Designing an antibody Fv against a bacterial DUF6935 domain-containing protein

Target, a DUF6935 domain-containing protein (residues unprefixed): MDTTPRTETFTFNALPKNLAEMKALPEASLNTPHKTAALCVAALCNINNDLNATWEMLEYLNGPTQWSQSQKELVNRRLLKSKDNKSYITYAFFDGATPANSYTPTMPYTIKVTSDKNSFSEDGGYKWAKVYLHSGGADSPAPITMRYKESTGRWFVTNVMIALTDIRTPADKDPWK

Starting Fv (heavy chain H: and light chain L:, each numbered sequentially): VH: QVQLQQSGPGLVKPSGTLSLTCAVSGAFISDSDFLSWVRQSPGRGLEWIGGIYPFGFTNYSPSLKSRVTMSVDQPKNQFSLHLTSVTAADTAVYYCARRRQGSAYWGQGTLVTVSS VL: DIQLTQSPSSLSVSVGDRVTITCRASQAVEKYLAWYQQKPGKAPKLLLYAASNLASGVPSRFSGSGSGTDFTLTISSLQPEDFATYYCQHLFMYHFFGGGTKVEIK

Structure prediction before any mutation:
């Protein structure tokens, strides 16, 4: 387990639309928390295209202990067109996406995920990670938390909620601008 | 119109626990708020202690992490700081703050003195 | 840990002067940098966020620039109410402050 402070950069020519496409990506090994974080953002971008396929991808990334129903409801409430309609948040973590350009990423989709010297910890006999997503619409990097499964060497997302809550409204969705 | 009002004792004995509460008025604490604590002592300037989001995610300064606990009481519209095992080096003016994209609101400051 | 070094630590200036304060990070913090003004006996006040965005209600004579490691706060024409101490803060991982710059009126 490499705990060296670093930024891993991930590039996608197209985002996965279902679990089969996700598993075909090298990042689907989930052997760094950075890979799992990048795929979590990529999966969330599909939520208004195919809700069921998106949750199949997220359940792969959430691992053996699934998120609570209230966490799942918050994700759907925030991002679905029929609810808060804030799916721009998920594109906000790609390079080039800013409030001024309605979070339109520079192609190909590029996402950076950062860890520091304190990103990795052990508690309760388990290994944990906190890595950071970057956005042109945020005042600070957004943390995303992970838990390690020793038997597979894989990292799974335990909390993405901050990344979904603290992104500036794009100019074209702000009725007061 | 958003106001942060601090409360808590201004004198704490060495090895004791410093406990401060920040009450928010003029707005409800929401899931977008990063609720933080900053202290300032003569000769050291502003020092970030850490912060918390209402659903419990914490980010503590590495040098203080072992002694710091923060909490949010959303029904009371309040958040709190606990700093254990205090010494004279912890004497400072303590500020609470509510940070949201593009804005920050601060409490009035509380001088906490660590003395026998 | 990413340290912030502000310069100068203090300066004496006249009303109407252009004031430039610098903040240097020991490692890149992209644009995750804020500036604060603090007057004696008061809490800090947010001036700028994300390096260059002016906070609500802050006069346009304040501006910020920079990215990565080198950042600048500029006051284009100093006013009497701008006498204060100015702090930078990065928000990259932890939210550490710089040492401050005291702006004194000559």
């Amino acid at each position: 387990m490499d705990t060296t402070p670093r930024t891993e950069t991930f590039t996608f020519n197209a985002l996965p639309k279902n679990l089969a496409e996700m598993k075909a990506l090298p990042e689907a090994s989930l052997n760094t928390p950075h890979k799992t974080a990048a795929l979590c953002v990529a999966a969330l971008c599909n939520i208004n295209n195919d809700l069921n396929a998106t949750w199949e991808m997220l359940e792969y990334l959430n691992g053996p202990t699934q998120w609570s129903q209230s966490q799942k409801e918050l994700v759907n409430r925030r991002l679905l067109k029929s609810k808060d309609n804030k799916s721009y948040i998920t594109y906000a973590f790609f390079d080039g996406a800013t409030p001024a350009n309605s979070y339109t990423p520079t192609m190909p989709y590029t996402i950076k995920v950062t860890s520091d010297k304190n990103s990795f910890s052990e508690d309760g006999g388990y290994k944990w990670a906190k890595v950071y997503l970057h956005s042109g619409g945020a005042d600070s990097p957004a943390p995303i938390t992970m838990r390690y499964k020793e038997s597979t060497g894989r990292w799974f997302v335990t909390n993405v909620m901050i990344a979904l809550t603290d992104i500036r409204t794009p100019a074209d969705k702000d009725p007061w601008k | 119109q958003v106001q942060l009002q601090q409360s808590g004792p201004g004198l704490v004995k060495p090895s004791g626990t410093l406990s401060l509460t920040c009450a928010v008025s003029g707005a409800f604490i929401s899931d977008s708020d990063f609720l933080s604590w900053v202290r300032q002592s003569p000769g050291r300037g502003l020092e970030w202690i850490g912060g918390i989001y209402p659903f419990g995610f914490t980010n503590y300064s590495p040098s203080l992490k072992s002694r710091v606990t923060m909490s949010v009481d959303q029904p009371k519209n309040q958040f709190s700081l606990h700093l254990t095992s205090v010494t004279a080096a912890d004497t400072a003016v303590y500020y609470c703050a509510r940070r949201r994209q593009g804005s920050a609101y601060w409490g009035q400051g509380t001088l906490v003195t660590v003395s026998s | 840990d990413i340290q912030l070094t502000q310069s100068p630590s203090s300066l004496s200036v006249s009303v109407g002067d252009r004031v430039t304060i610098t903040c240097r990070a020991s490692q890149a913090v992209e644009k995750y940098l804020a500036w604060y003004q603090q007057k004696p006996g008061k809490a800090p006040k947010l001036l700028l966020y994300a390096a260059s965005n002016l906070a609500s209600g802050v006069p346009s004579r304040f501006s910020g620039s920079g990215s990565g490691t080198d950042f600048t706060l500029t006051i284009s024409s100093l006013q009497p109410e701008d006498f204060a101490t100015y702090y930078c803060q990065h928000l990259f991982m932890y939210h550490f402050f710089g040492g401050g710059t005291k702006v004194e009126i000559k």

All structures and outcomes here come from predictions of the interface, not from measurements.

1. Q: What does L:Y32S, in CDR-L1, do to the starting design? A: The modelled interface deteriorates sharply. The tyrosine packs against H134, D139, S140 and P141 in a target loop, and hydrogen-bonds to H134 and the S135 backbone. Serine only grazes that loop, apparently too short to fill the space or reach those partners. L:E30 gains contact with H134, but the start remains the working design.

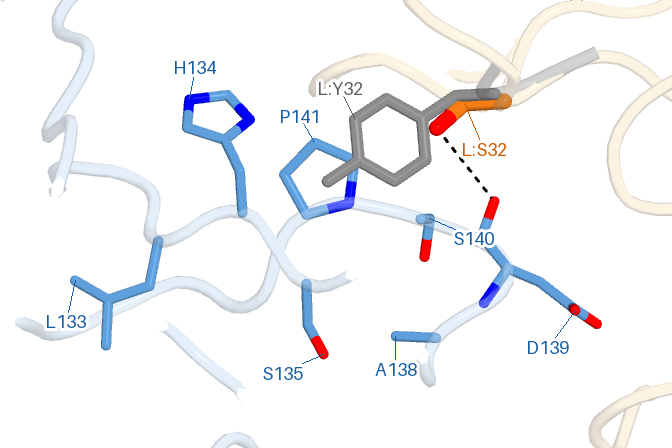
L:Y32S beside target H134, S135 and D139 to P141, with the old side chain gray, the new one orange and target residues blue. Only one of the repeated predictions is pictured each time, with dashes for its possible hydrogen bonds; the text goes by what most predictions agree on, which may be fewer bonds.

2. Q: How does asparagine fare at the same position, in L:Y32N? A: The swap is computed to be unfavorable and is dropped. Asparagine packs against D139 and S140 but loses P141 and both of tyrosine's hydrogen bonds. L:E30 now bonds to H134, while the L:D1 salt bridge to K117 and the L:Y49 contact with D139 disappear. A small polar group seems a poor substitute for the ring.

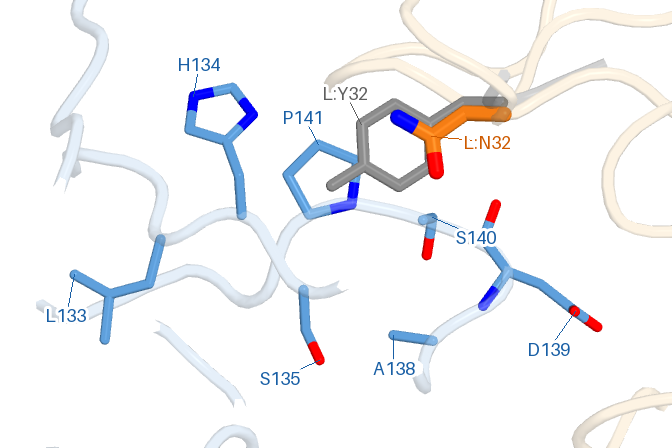
L:Y32N with target H134, S135, D139, S140 and P141.

3. Q: What follows from L:E30N, in the same loop? A: The modelled interface holds about level, and the swap is not kept. Glutamate only brushes H134, and asparagine makes no lasting contact, so there is probably little to lose by removing this charge.

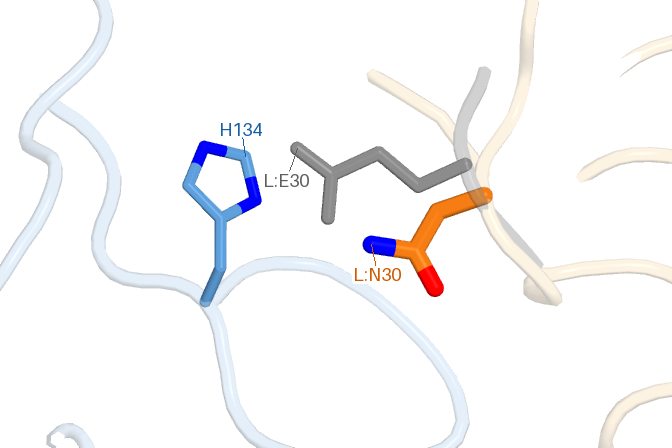
L:E30N near target H134.

4. Q: What happens when H:S32L in CDR-H1, H:Y53F in CDR-H2 and L:Y94N in CDR-L3 come together? A: The modelled interface deteriorates, and none is retained. Leucine packs against T165, which serine only skims, and phenylalanine keeps tyrosine's contact with I162. Asparagine gives up the hydrogen bond and packing that L:Y94 makes with N118. That loss is a plausible cause, though this variant cannot separate the three swaps.

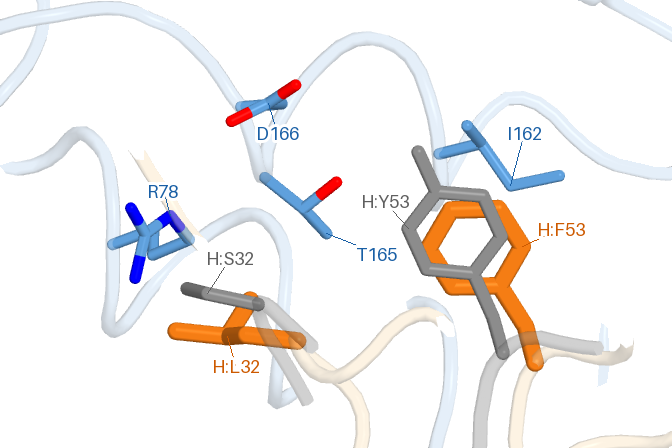
H:Y53F and H:S32L with target R78, I162, T165 and D166.

5. Q: How does the design respond to H:F57K, in CDR-H2? A: This swap is computed to be strongly unfavorable, and the working design stands. Phenylalanine rests on K130, P143 and T145 from the target's strands and on helical I162. With lysine, the complex cannot be modelled reliably. A positive charge may be ill suited to a largely nonpolar patch bordered by another lysine.

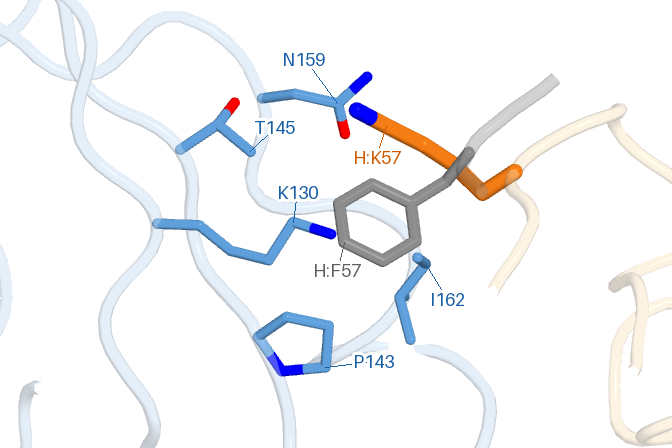
H:F57K with target K130, P143, T145, N159 and I162.

6. Q: And with leucine there, in H:F57L? A: The modelled interface improves, making this variant the working design. Leucine touches the same four target residues as phenylalanine, so the contacts alone do not explain the gain. The patch seems to suit a nonpolar side chain without needing a ring, and the smaller, branched shape may fit more easily.

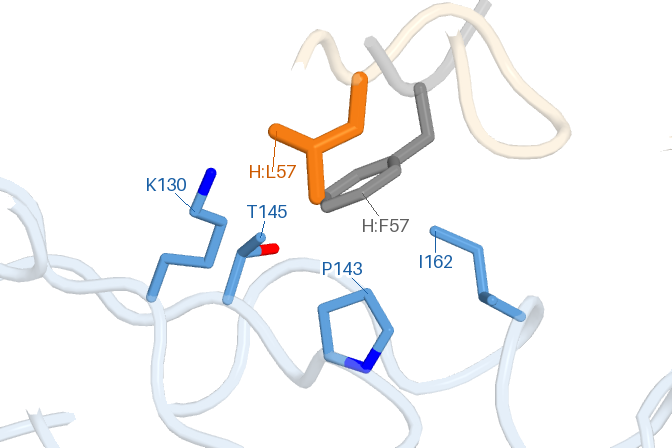
H:F57L with target K130, P143, T145 and I162.

7. Q: What is the effect of L:Y94N by itself? A: It is computed to be unfavorable, so tyrosine stays. In the working design, L:Y94 hydrogen-bonds to both D116 and N118 in a target loop, whereas the shorter asparagine hardly reaches N118. H:F55 also loses M161, and H:L57 loses I162. Tyrosine's reach appears to matter, and its loss may have contributed to the result in variant 4.

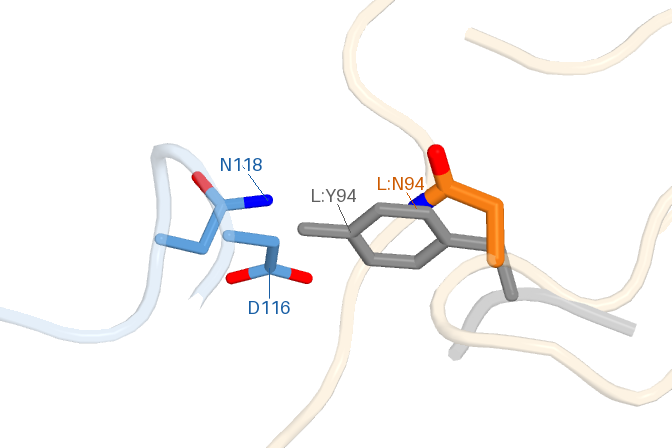
L:Y94N with target D116 and N118.

8. Q: What comes of combining H:N59D in CDR-H2, H:Q101T in CDR-H3 and L:L91Y in CDR-L3? A: The modelled interface deteriorates greatly, and all three are set aside. Beforehand, H:N59 lies at the edge of K130 and Y132, H:Q101 hydrogen-bonds to R168 and the D166 backbone, and L:L91 packs against S140. The variant has no dependable placement on the target. Threonine may be too short or tyrosine too bulky, but no single swap can be blamed.

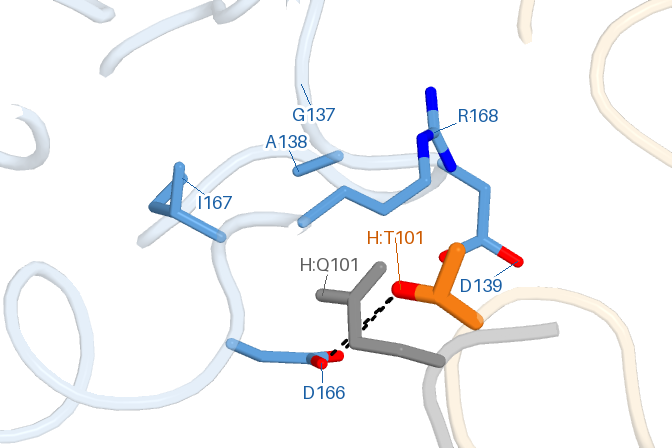
H:Q101T with target D139, D166, I167 and R168.

9. Q: How does the light chain take L:Y32V, the framework swap L:Y49G and L:Y94H together? A: The set is computed to be highly unfavorable and is discarded. It removes three tyrosines, which serve the H134 to P141 loop, D139 and R168, and D116 and N118, respectively. No trustworthy binding geometry emerges. The result fits the earlier losses at L:Y32 and L:Y94 but says little about L:Y49 alone.

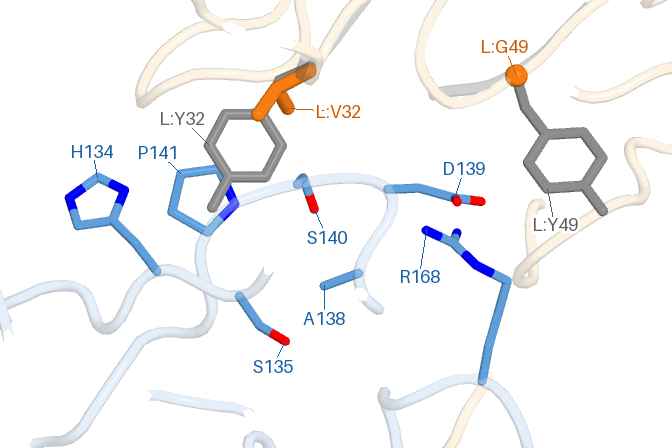
L:Y32V and L:Y49G, laid onto the earlier design's pose, with target H134, S135, D139 to P141 and R168.

10. Q: What about a lone L:Y32L? A: The modelled interface deteriorates severely, leaving the working design as it is. Leucine offers nonpolar bulk but cannot make tyrosine's hydrogen bonds to H134 and S135, and its placement is too uncertain to assign contacts. Taken with serine and asparagine, it suggests that this loop needs both the flat ring and the hydroxyl at its tip.

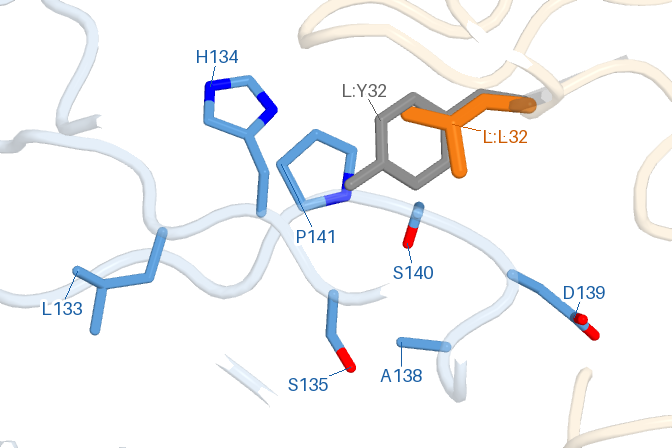
L:Y32L with target H134, S135, D139, S140 and P141.

11. Q: Where do H:Y53F and H:P54V in CDR-H2, with L:F92L in CDR-L3, leave the design? A: Together they are computed to be unfavorable and are not carried forward. The ring at H:53 moves from P143 and I162 to M161, valine loses proline's contact with I162, and L:L92 keeps P141 but loses H134. H:L57 also slips off K130 and I162. New contacts, including a hydrogen bond from H:S32 to R78, do not compensate. Replacing proline may reshape CDR-H2, though that swap is not isolated.

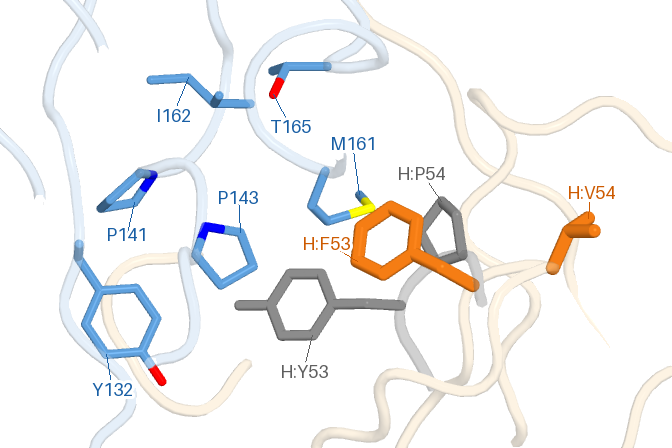
H:Y53F and H:P54V with target P143, M161, I162 and T165.

12. Q: What does H:D33N do in CDR-H1? A: The modelled interface improves, and the swap joins the working design. Aspartate has no stable target contact, while asparagine hydrogen-bonds to the T165 backbone and packs against D166. H:F55 also gains contact with L74. The likely reason is that the amide can donate a hydrogen bond and carries no negative charge to repel D166.

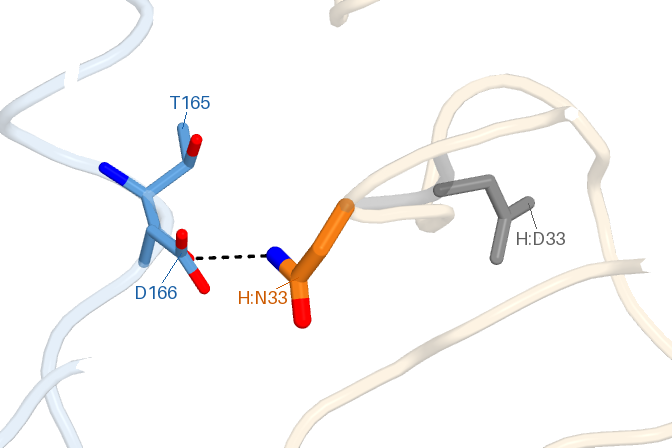
H:D33N with target T165 and D166.

13. Q: What is the result of L:V29I, in CDR-L1? A: The modelled interface is essentially unchanged, and valine stays. Neither residue holds a contact with the target, so the extra carbon presumably has nothing to add there.

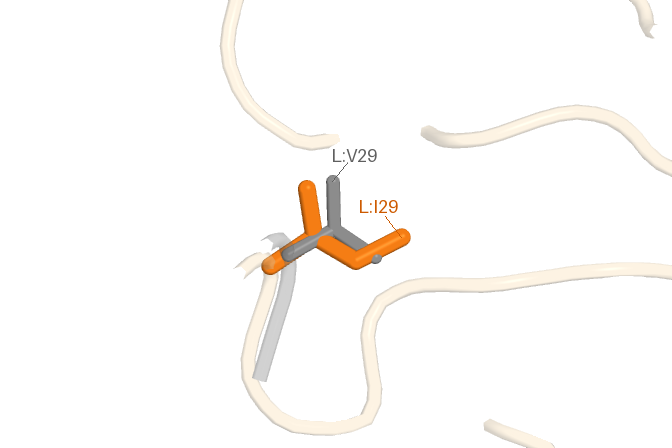
L:V29I, with no target residue near enough to be drawn.

14. Q: How do H:F28S in CDR-H1, H:S103E in CDR-H3 and L:M93I in CDR-L3 fare together? A: The combination is computed to be favorable, and all three enter the working design. Neither heavy-chain position has a steady target contact before or after. Isoleucine keeps methionine's packing against D116 and Y132 but loses T114. These contacts do not account for the gain, and no one swap can take the credit.

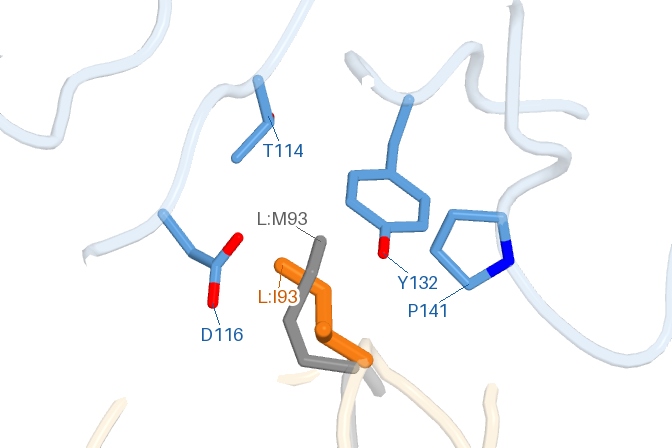
L:M93I with target T114, D116, Y132 and P141.

15. Q: What happens with L:Y49M, in the framework? A: The swap is computed to be about neutral and is not adopted. Tyrosine packs against R168, while methionine packs against D139 instead. L:L91 gains a backbone hydrogen bond to S140, and H:F55 loses T165. These changes may offset one another.

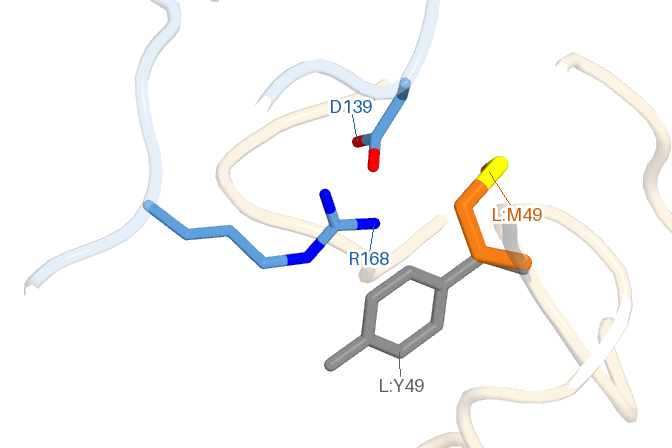
L:Y49M with target D139 and R168.

16. Q: What does H:Y53F do on its own? A: The modelled interface stays much the same, so the working design keeps tyrosine. Both rings pack against P143 and I162, suggesting that the hydroxyl is dispensable. H:N59 gains hydrogen bonds to K130 and Y132, while H:F55 loses T165. This hints that other swaps drive the losses in variants 4 and 11, although their backgrounds differ.

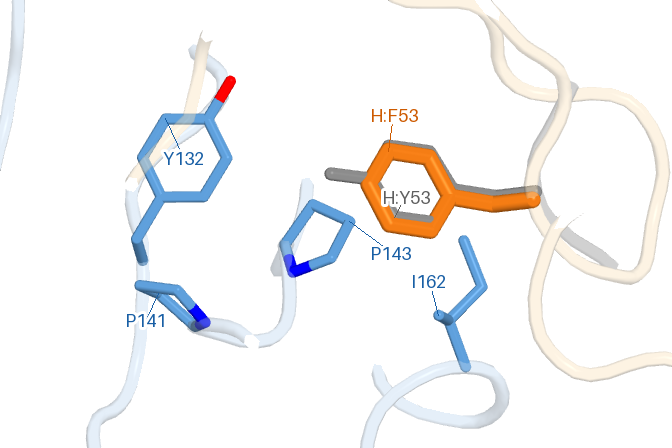
H:Y53F with target Y132, P141, P143 and I162.

The best design overall is variant 14, carrying H:F28S, H:D33N, H:F57L, H:S103E and L:M93I. Its modelled interface improves greatly on the start and is predicted with confidence.

Final Fv: VH: QVQLQQSGPGLVKPSGTLSLTCAVSGASISDSNFLSWVRQSPGRGLEWIGGIYPFGLTNYSPSLKSRVTMSVDQPKNQFSLHLTSVTAADTAVYYCARRRQGEAYWGQGTLVTVSS VL: DIQLTQSPSSLSVSVGDRVTITCRASQAVEKYLAWYQQKPGKAPKLLLYAASNLASGVPSRFSGSGSGTDFTLTISSLQPEDFATYYCQHLFIYHFFGGGTKVEIK

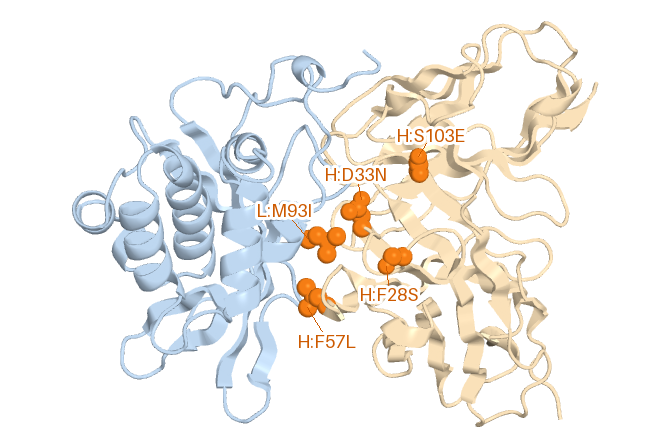
The whole final complex, with the target pale blue, the binder pale orange and side chains that differ from the start as orange spheres.

For this target, the predictions favor tyrosine at L:32, covering the H134 to P141 loop and hydrogen-bonding to H134 and S135, and another at L:94, reaching D116 and N118. They favor a nonpolar CDR-H2 against P143, M161 and I162, with leucine at H:57 and either tyrosine or phenylalanine at H:53. Beside T165 and D166, they prefer neutral asparagine to aspartate at H:33.

The final model also has H:F55 packed against L74, M161, I162 and T165, salt bridges from H:R99 to D139 and L:D1 to K117, and a backbone hydrogen bond from H:G102 to D139, though none of these positions is varied. L:29, L:30 and L:49 tolerate the swaps tried. The predictions argue against smaller side chains at L:32 and L:94, lysine at H:57 and an acid facing D166. They also suggest caution at H:P54, H:Q101, L:L91 and L:F92, which are changed only within unfavorable combinations.